# Nanobody mutations against a DUF2018 domain-containing protein

Target, a DUF2018 domain-containing protein from Campylobacterota (possibly one domain of it): MSSFIEDEEEYEDSSTDFWGRTPQSSYFEIAKTANQNIVEQELEKVFRRLAVAEKMLEDRDLTDEHERQISTLVIDKEIDDRTASVFIDLVAAIVTQCE

Starting nanobody, numbered sequentially like the target: EVQLVESGGGVVQPGGSLRLSCAASGFTSYNYLMHWVRQAPGKGPEWVSSIGGSGLVKLYADSVKGRFTISRDNSKNTLYLQMNSLRPEDTALYYCARTDLEGFLKMLRGEYTDYSSQGTLVTVSS

All structures and binding effects described here were predicted by computation, and none was measured in a laboratory.

## V to L at position 57

In silico, V to L at position 57 raised affinity greatly. The binder's valine had rested against target D89 and A93, and leucine kept both while reaching A92. The extra carbon probably covered this small-residue stretch of helix better, although contacts also changed at binder Y30, S54 and L56. This mutant became the template, the design on which further mutations were made.

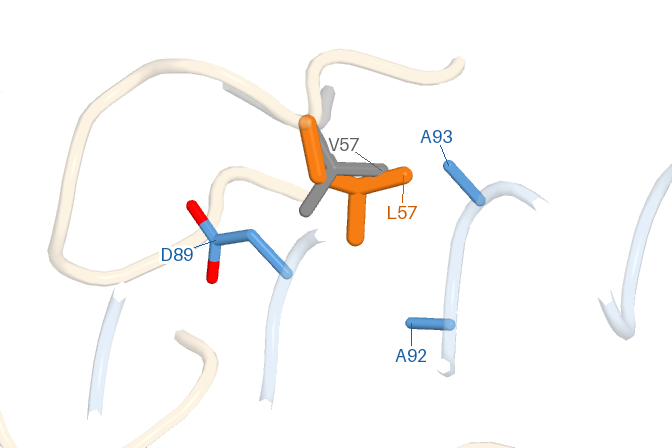
V to L at position 57, with the old side chain gray, the new one orange, and target D89, A92 and A93 blue. Here and below, any dashes link polar atoms that lie close in one sampled model; the text follows the consensus of the predictions, so the two can differ.

## L to I at position 33

Built from the template, the mutant with L to I at position 33 was predicted to bind about equally well. Leucine had grazed target I88 and D89, whereas isoleucine grazed A92. Such light contact apparently left little to choose between the isomers, and L33 stayed.

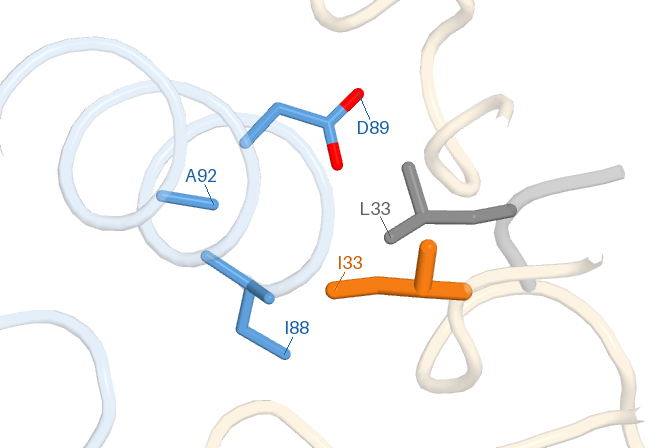
L to I at position 33, with target I88, D89 and A92.

## G to L at position 53

The binder was modified by G to L at position 53, and its computed affinity fell. Glycine had made a backbone hydrogen bond to target D89. Leucine lay against target S85 instead, the binder shifted, and its G55 and L56 also lost backbone bonds to D89. The new contact seemingly did not repay these losses.

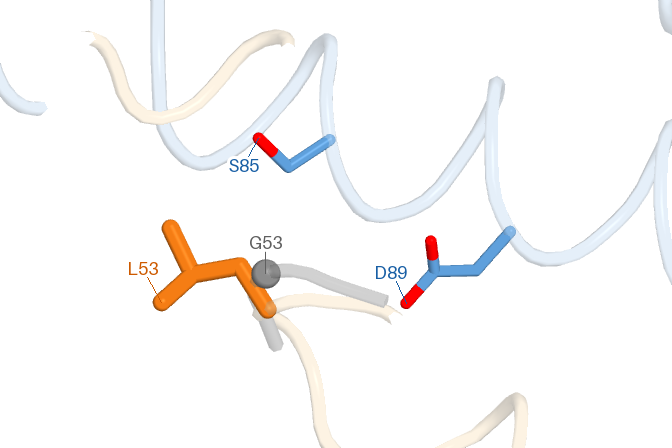
G to L at position 53, with target S85 and D89 and the old binder overlaid on the new pose.

## L to K at position 33

Given L to K at position 33, the binder was expected to bind far worse. Where leucine had only brushed the target, lysine formed a salt bridge with its D89, but binder G55 and L56 lost their backbone bonds to that residue. The new charge may have competed with the loop for the same carboxylate.

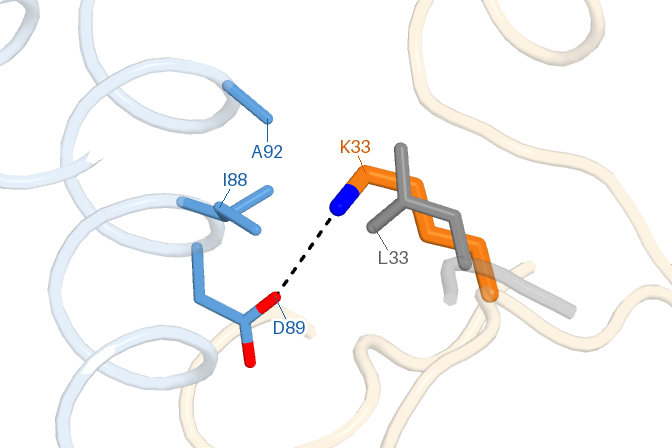
L to K at position 33, with target I88, D89 and A92.

## L to I at positions 56 and 57, L to K at 59 and 105

The binder with L to I at positions 56 and 57 and L to K at 59 and 105 was predicted to underperform the template. In a shifted pose, I56 exchanged target K45 and L90 for R49 and V86, while I57 kept leucine's partners. Binder K59 loosened the contact with target T96, and binder K105 still met target V95. Charge beside nonpolar surface may have been costly, but no single mutation could be blamed.

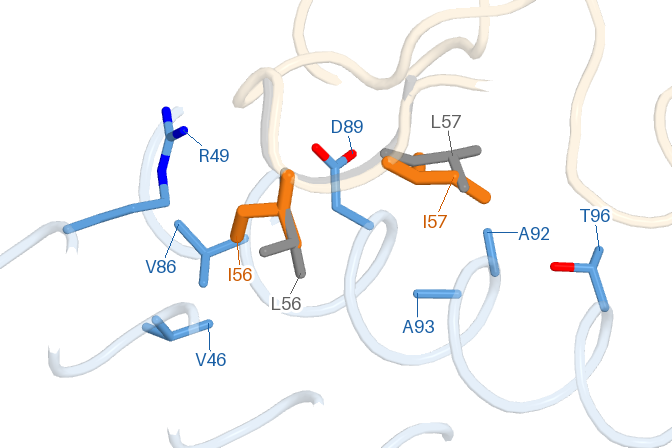
L to I at positions 56 and 57, with target V46, R49, D89 and A93 and the old binder overlaid on the new pose.

## S to N at position 54

With S to N at position 54, modelled affinity fell. Serine had touched target V86 and hydrogen-bonded to D89, which asparagine scarcely reached. The binder moved, and its G53 and G55 lost their backbone bonds to D89. Polarity alone apparently could not replace a well-placed bond.

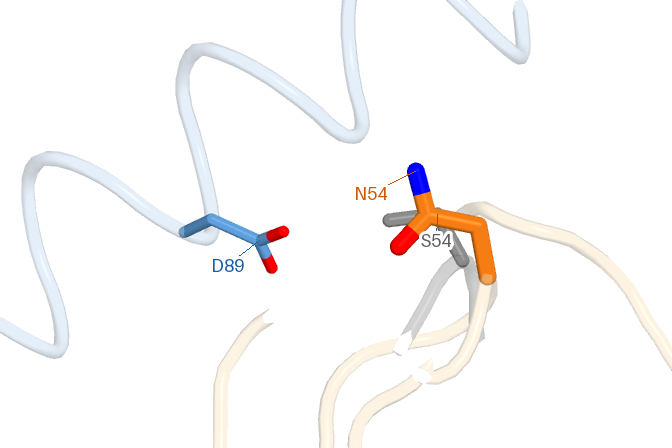
S to N at position 54, with target D89 and the old binder overlaid on the new pose.

## Y to D at position 30, G to N at 52, L to Y at 56, F to Y at 104

In silico, combining Y to D at position 30, G to N at 52, L to Y at 56 and F to Y at 104 lowered affinity sharply. No reliable binding arrangement emerged, so contacts could not explain the result. One possibility was repulsion between binder D30 and target E78 and D81, where tyrosine had sat.

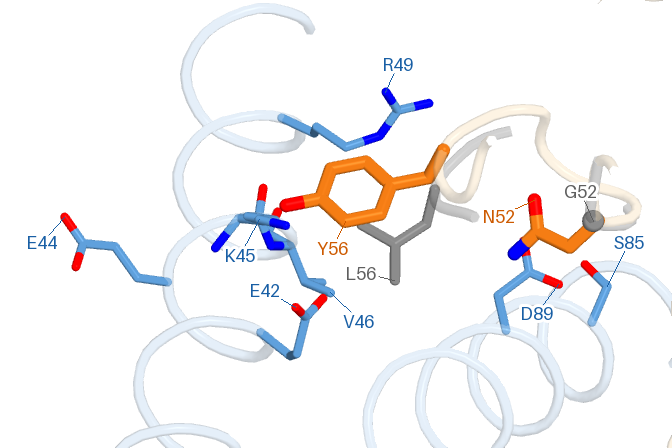
L to Y at position 56 and G to N at 52, placed on the earlier pose beside target K45, V46, R49 and D89.

## G to Y at position 53, L to A at 57, K to L at 106, T to F at 113

The mutant with G to Y at position 53, L to A at 57, K to L at 106 and T to F at 113 was predicted to be about as strong as the template. Y53 traded a backbone bond to target D89 for contact with S85. A57 gave up target A92 and A93 but gained a backbone bond to D89, while binder L59 took over both alanines. Positions 106 and 113 made no lasting contact. Gains and losses may have cancelled, and the template was retained.

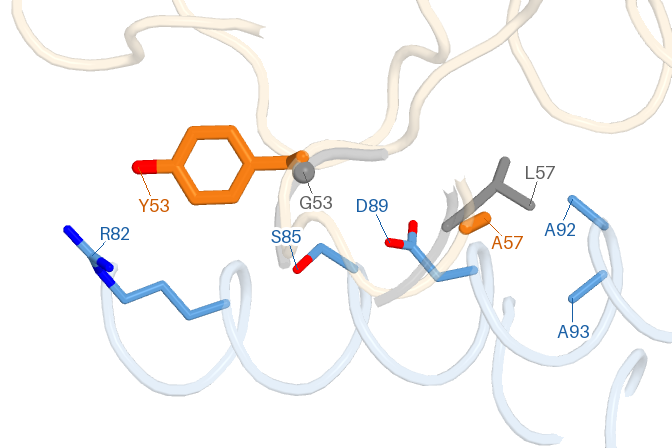
L to A at position 57 and G to Y at 53, with target S85, D89, A92 and A93.

## S to L at position 54

When the binder was modified by S to L at position 54, its predicted affinity dropped. Leucine settled against target R82 and S85 in a shifted pose, and binder positions 53 to 55 lost their bonds to target D89. Like asparagine, it offered that carboxylate no replacement partner, a likely cause of the decline.

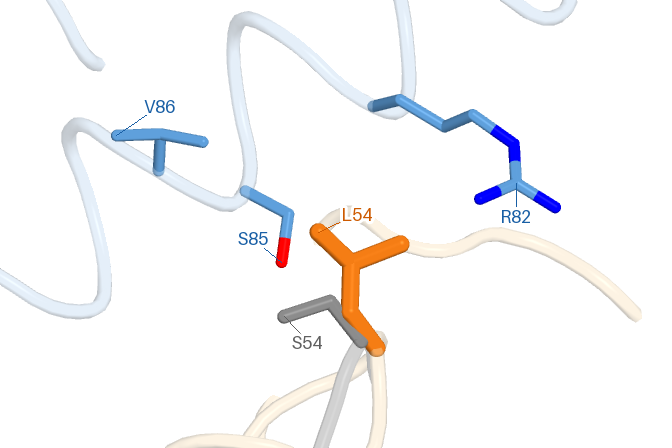
S to L at position 54, with target R82, S85 and V86 and the old binder overlaid on the new pose.

## L to F at position 56

Given L to F at position 56, the binder was expected to bind worse. The ring kept leucine's contacts with target K45, V46, D89 and L90 and added E42 and R49. However, binder positions 55 and 56 lost backbone bonds to D89, which in this template probably mattered more than the added surface.

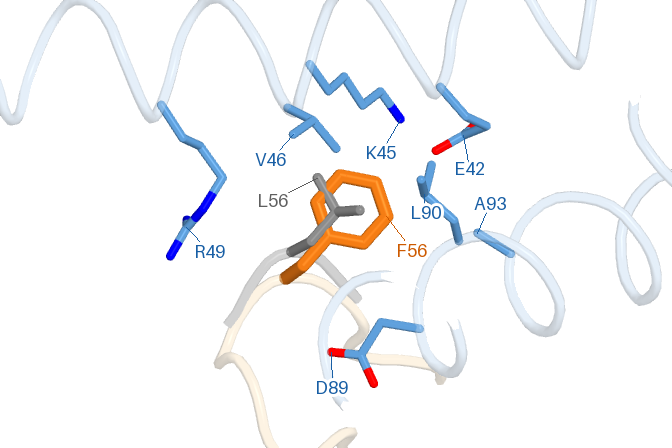
L to F at position 56, with target E42, K45, V46, R49, D89 and L90.

## L to Q at position 56

The binder with L to Q at position 56 fell far short of the template in predicted affinity. Glutamine hydrogen-bonded to target R49 but abandoned leucine's contacts, including target V46 and L90 and the backbone bond to D89. A polar amide seemed poorly suited to this partly hydrophobic patch.

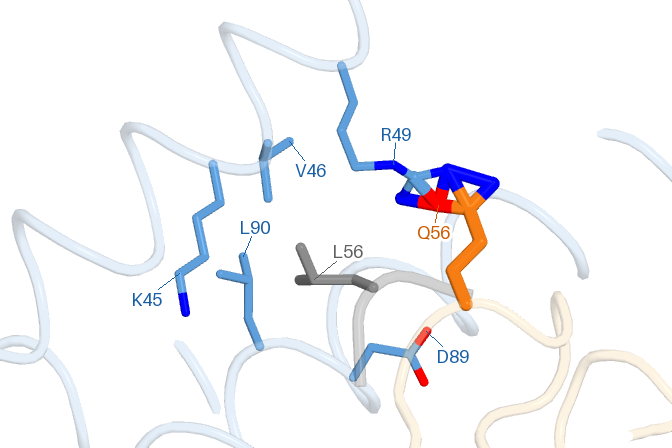
L to Q at position 56, with target K45, V46, R49, D89 and L90.

## Y to P at position 30, L to Y at 33, G to S at 52, L to D at 57

With Y to P at position 30, L to Y at 33, G to S at 52 and L to D at 57, computed affinity fell steeply. The complex was too uncertain for contacts to be read. Losing the ring of binder Y30 or placing an acid near target D89 could have hurt, but neither was tested alone.

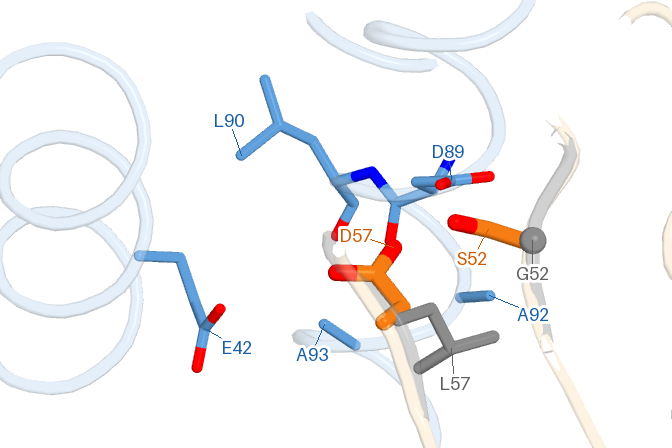
L to D at position 57 and G to S at 52, placed on the earlier pose beside target D89, L90, A92 and A93.

## L to Y at position 56

In silico, L to Y at position 56 lowered affinity. Tyrosine kept the backbone bond to target D89 and added hydrogen bonds to E42, but lost leucine's contact with L90. Binder S54 also lost its backbone bond to target R49. These mixed changes did not clearly explain the result.

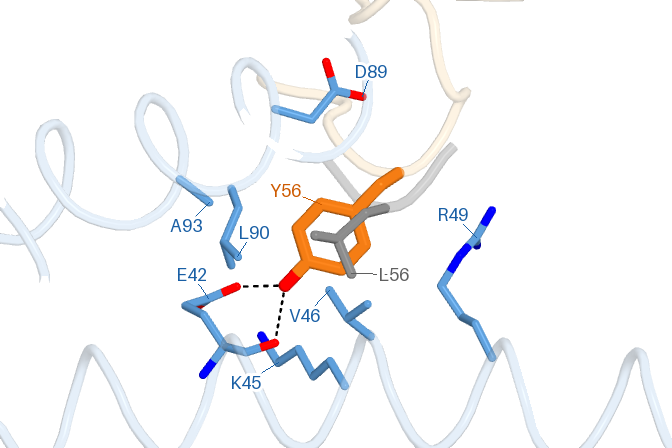
L to Y at position 56, with target E42, K45, V46, R49, D89 and L90.

## T to N at position 28

The mutant with T to N at position 28 was predicted to be neither appreciably stronger nor weaker. Threonine had skimmed target D81, and asparagine hydrogen-bonded to it. A bond at the rim may merely have replaced one to water, and T28 stayed.

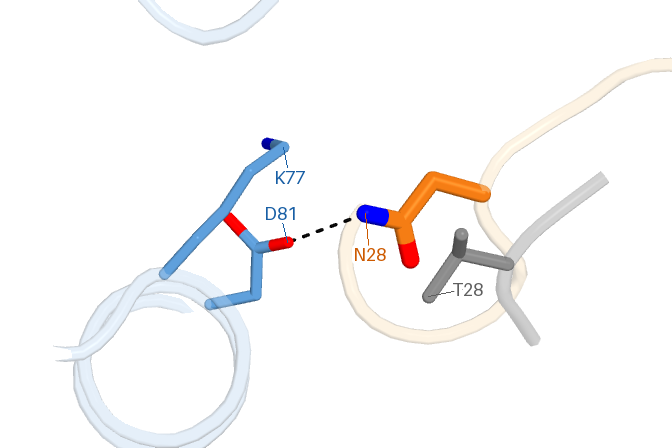
T to N at position 28, with target K77 and D81.

## S to R at position 54

The binder was modified by S to R at position 54, and its predicted affinity rose. Arginine replaced serine's hydrogen bond to target D89 with a salt bridge, bonded to S85 and still touched V86. As with asparagine and leucine, the pose moved and binder G53 and G55 lost their backbone bonds, but here the charge pair plausibly compensated. This mutant became the template.

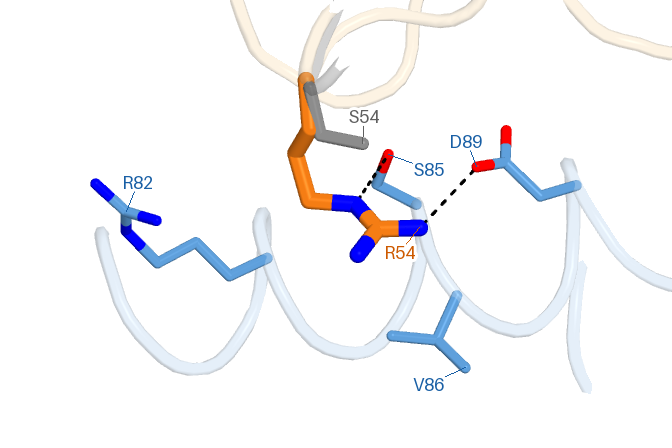
S to R at position 54, with target R82, S85, V86 and D89 and the old binder overlaid on the new pose.

## L to M at position 101

Given L to M at position 101, the new template was expected to bind worse. Methionine kept leucine's contacts with target I88 and V91 and added A92, while binder Y30 lost touch with target E78. The contacts offered no clear explanation, though ordering a more flexible side chain may have carried a cost.

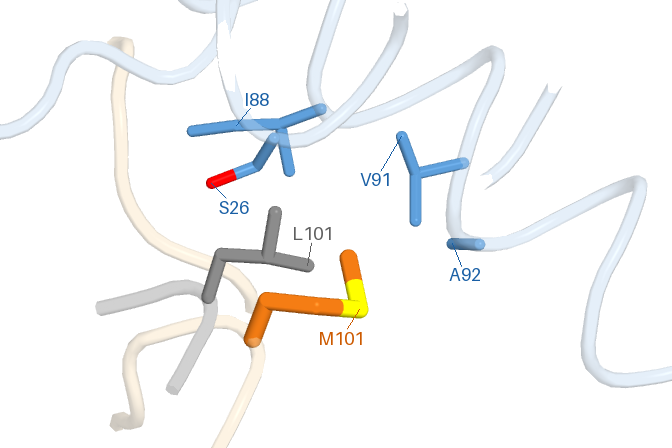
L to M at position 101, with target S26, I88, V91 and A92.

## N to K at position 31, Y to E at 32, L to F at 56, L to Y at 108

The binder with N to K at position 31, Y to E at 32, L to F at 56 and L to Y at 108 was predicted to outbind the template. Where asparagine had made only glancing contact, K31 lay against target A84 and formed a salt bridge with D81, despite the nearby positive charge of target K77. Y108 kept target T96 and added V95. Position 32 still made no steady contact.

Binder F56, unfavorable earlier, simply touched target R49 as leucine had in this template, with no backbone bond left to lose. All four mutations were carried forward, their separate contributions unresolved.

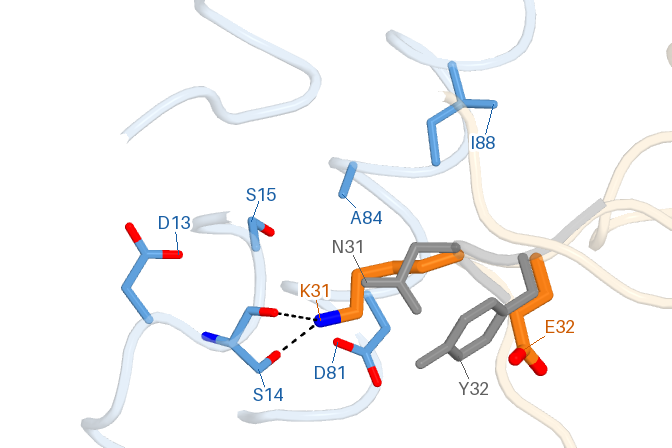
N to K at position 31 and Y to E at 32, with target D81, A84 and I88.

## Y to E at position 30, G to T at 53, L to F at 59, R to N at 109

With Y to E at position 30, G to T at 53, L to F at 59 and R to N at 109, modelled affinity fell sharply. E30 lost tyrosine's packing against target E78, D81 and R82 and brought a like charge near D81. N109 lost arginine's salt bridge with target E99, and F59 moved from target A92 to T96. Together, these changes probably outweighed the new hydrogen bonds from T53 to target S85 and D89.

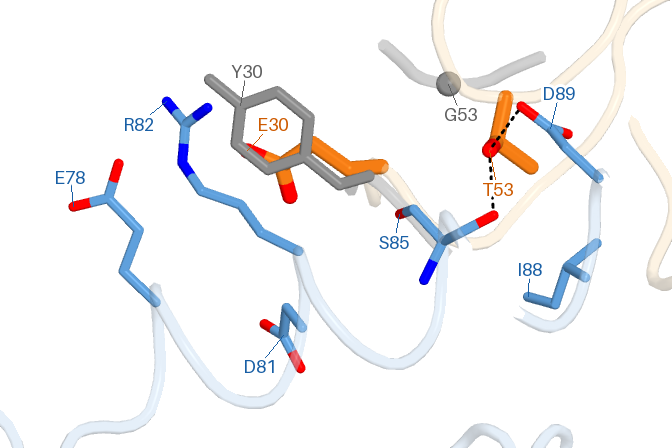
Y to E at position 30 and G to T at 53, with target E78, D81, R82, S85, I88 and D89.

## The final design and what the target favored

The best design carried K31, E32, R54, F56, L57 and Y108 and was predicted to bind far better than the start, with a confidently modelled interface.

Final sequence: EVQLVESGGGVVQPGGSLRLSCAASGFTSYKELMHWVRQAPGKGPEWVSSIGGRGFLKLYADSVKGRFTISRDNSKNTLYLQMNSLRPEDTALYYCARTDLEGFLKMYRGEYTDYSSQGTLVTVSS

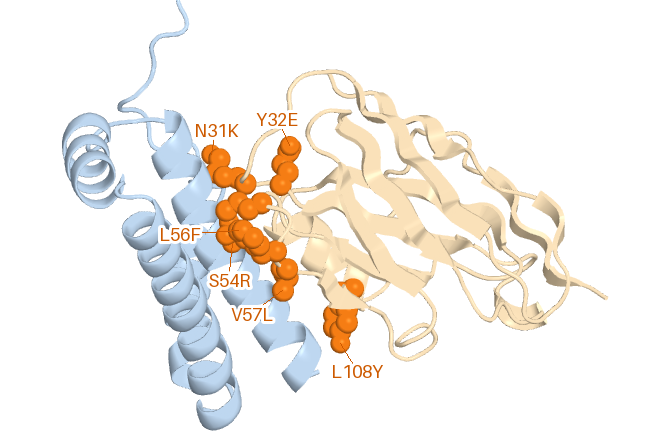
The final complex, with the target pale blue, the binder pale orange and side chains that differ from the start as orange spheres.

The predictions favored a binder that followed the changing chemistry of the target's helical stretch from K77 to T96. At its charged end, they favored tyrosine at binder position 30 against target E78, D81 and R82, and the best design paired binder K31 with D81. In the middle, target D89 called for a well-placed partner at binder position 54, with arginine preferred to serine.

The target's largely nonpolar surface from I88 to T96 suited hydrophobic binder residues, most clearly leucine at 57 and 101, accompanied by L33, L59, F104, L105 and Y108. Beyond it, binder R109 paired with target E99. Binder position 56 favored leucine alongside S54, while phenylalanine was accommodated in a combination containing R54.

The predictions argued against lysine at binder position 33, leucine at 53, asparagine or leucine at 54, glutamine or tyrosine at 56 and methionine at 101. Acids at 30 and 57 were also suspect, though seen only in combinations. Added contacts often failed to help when they displaced bonds to target D89.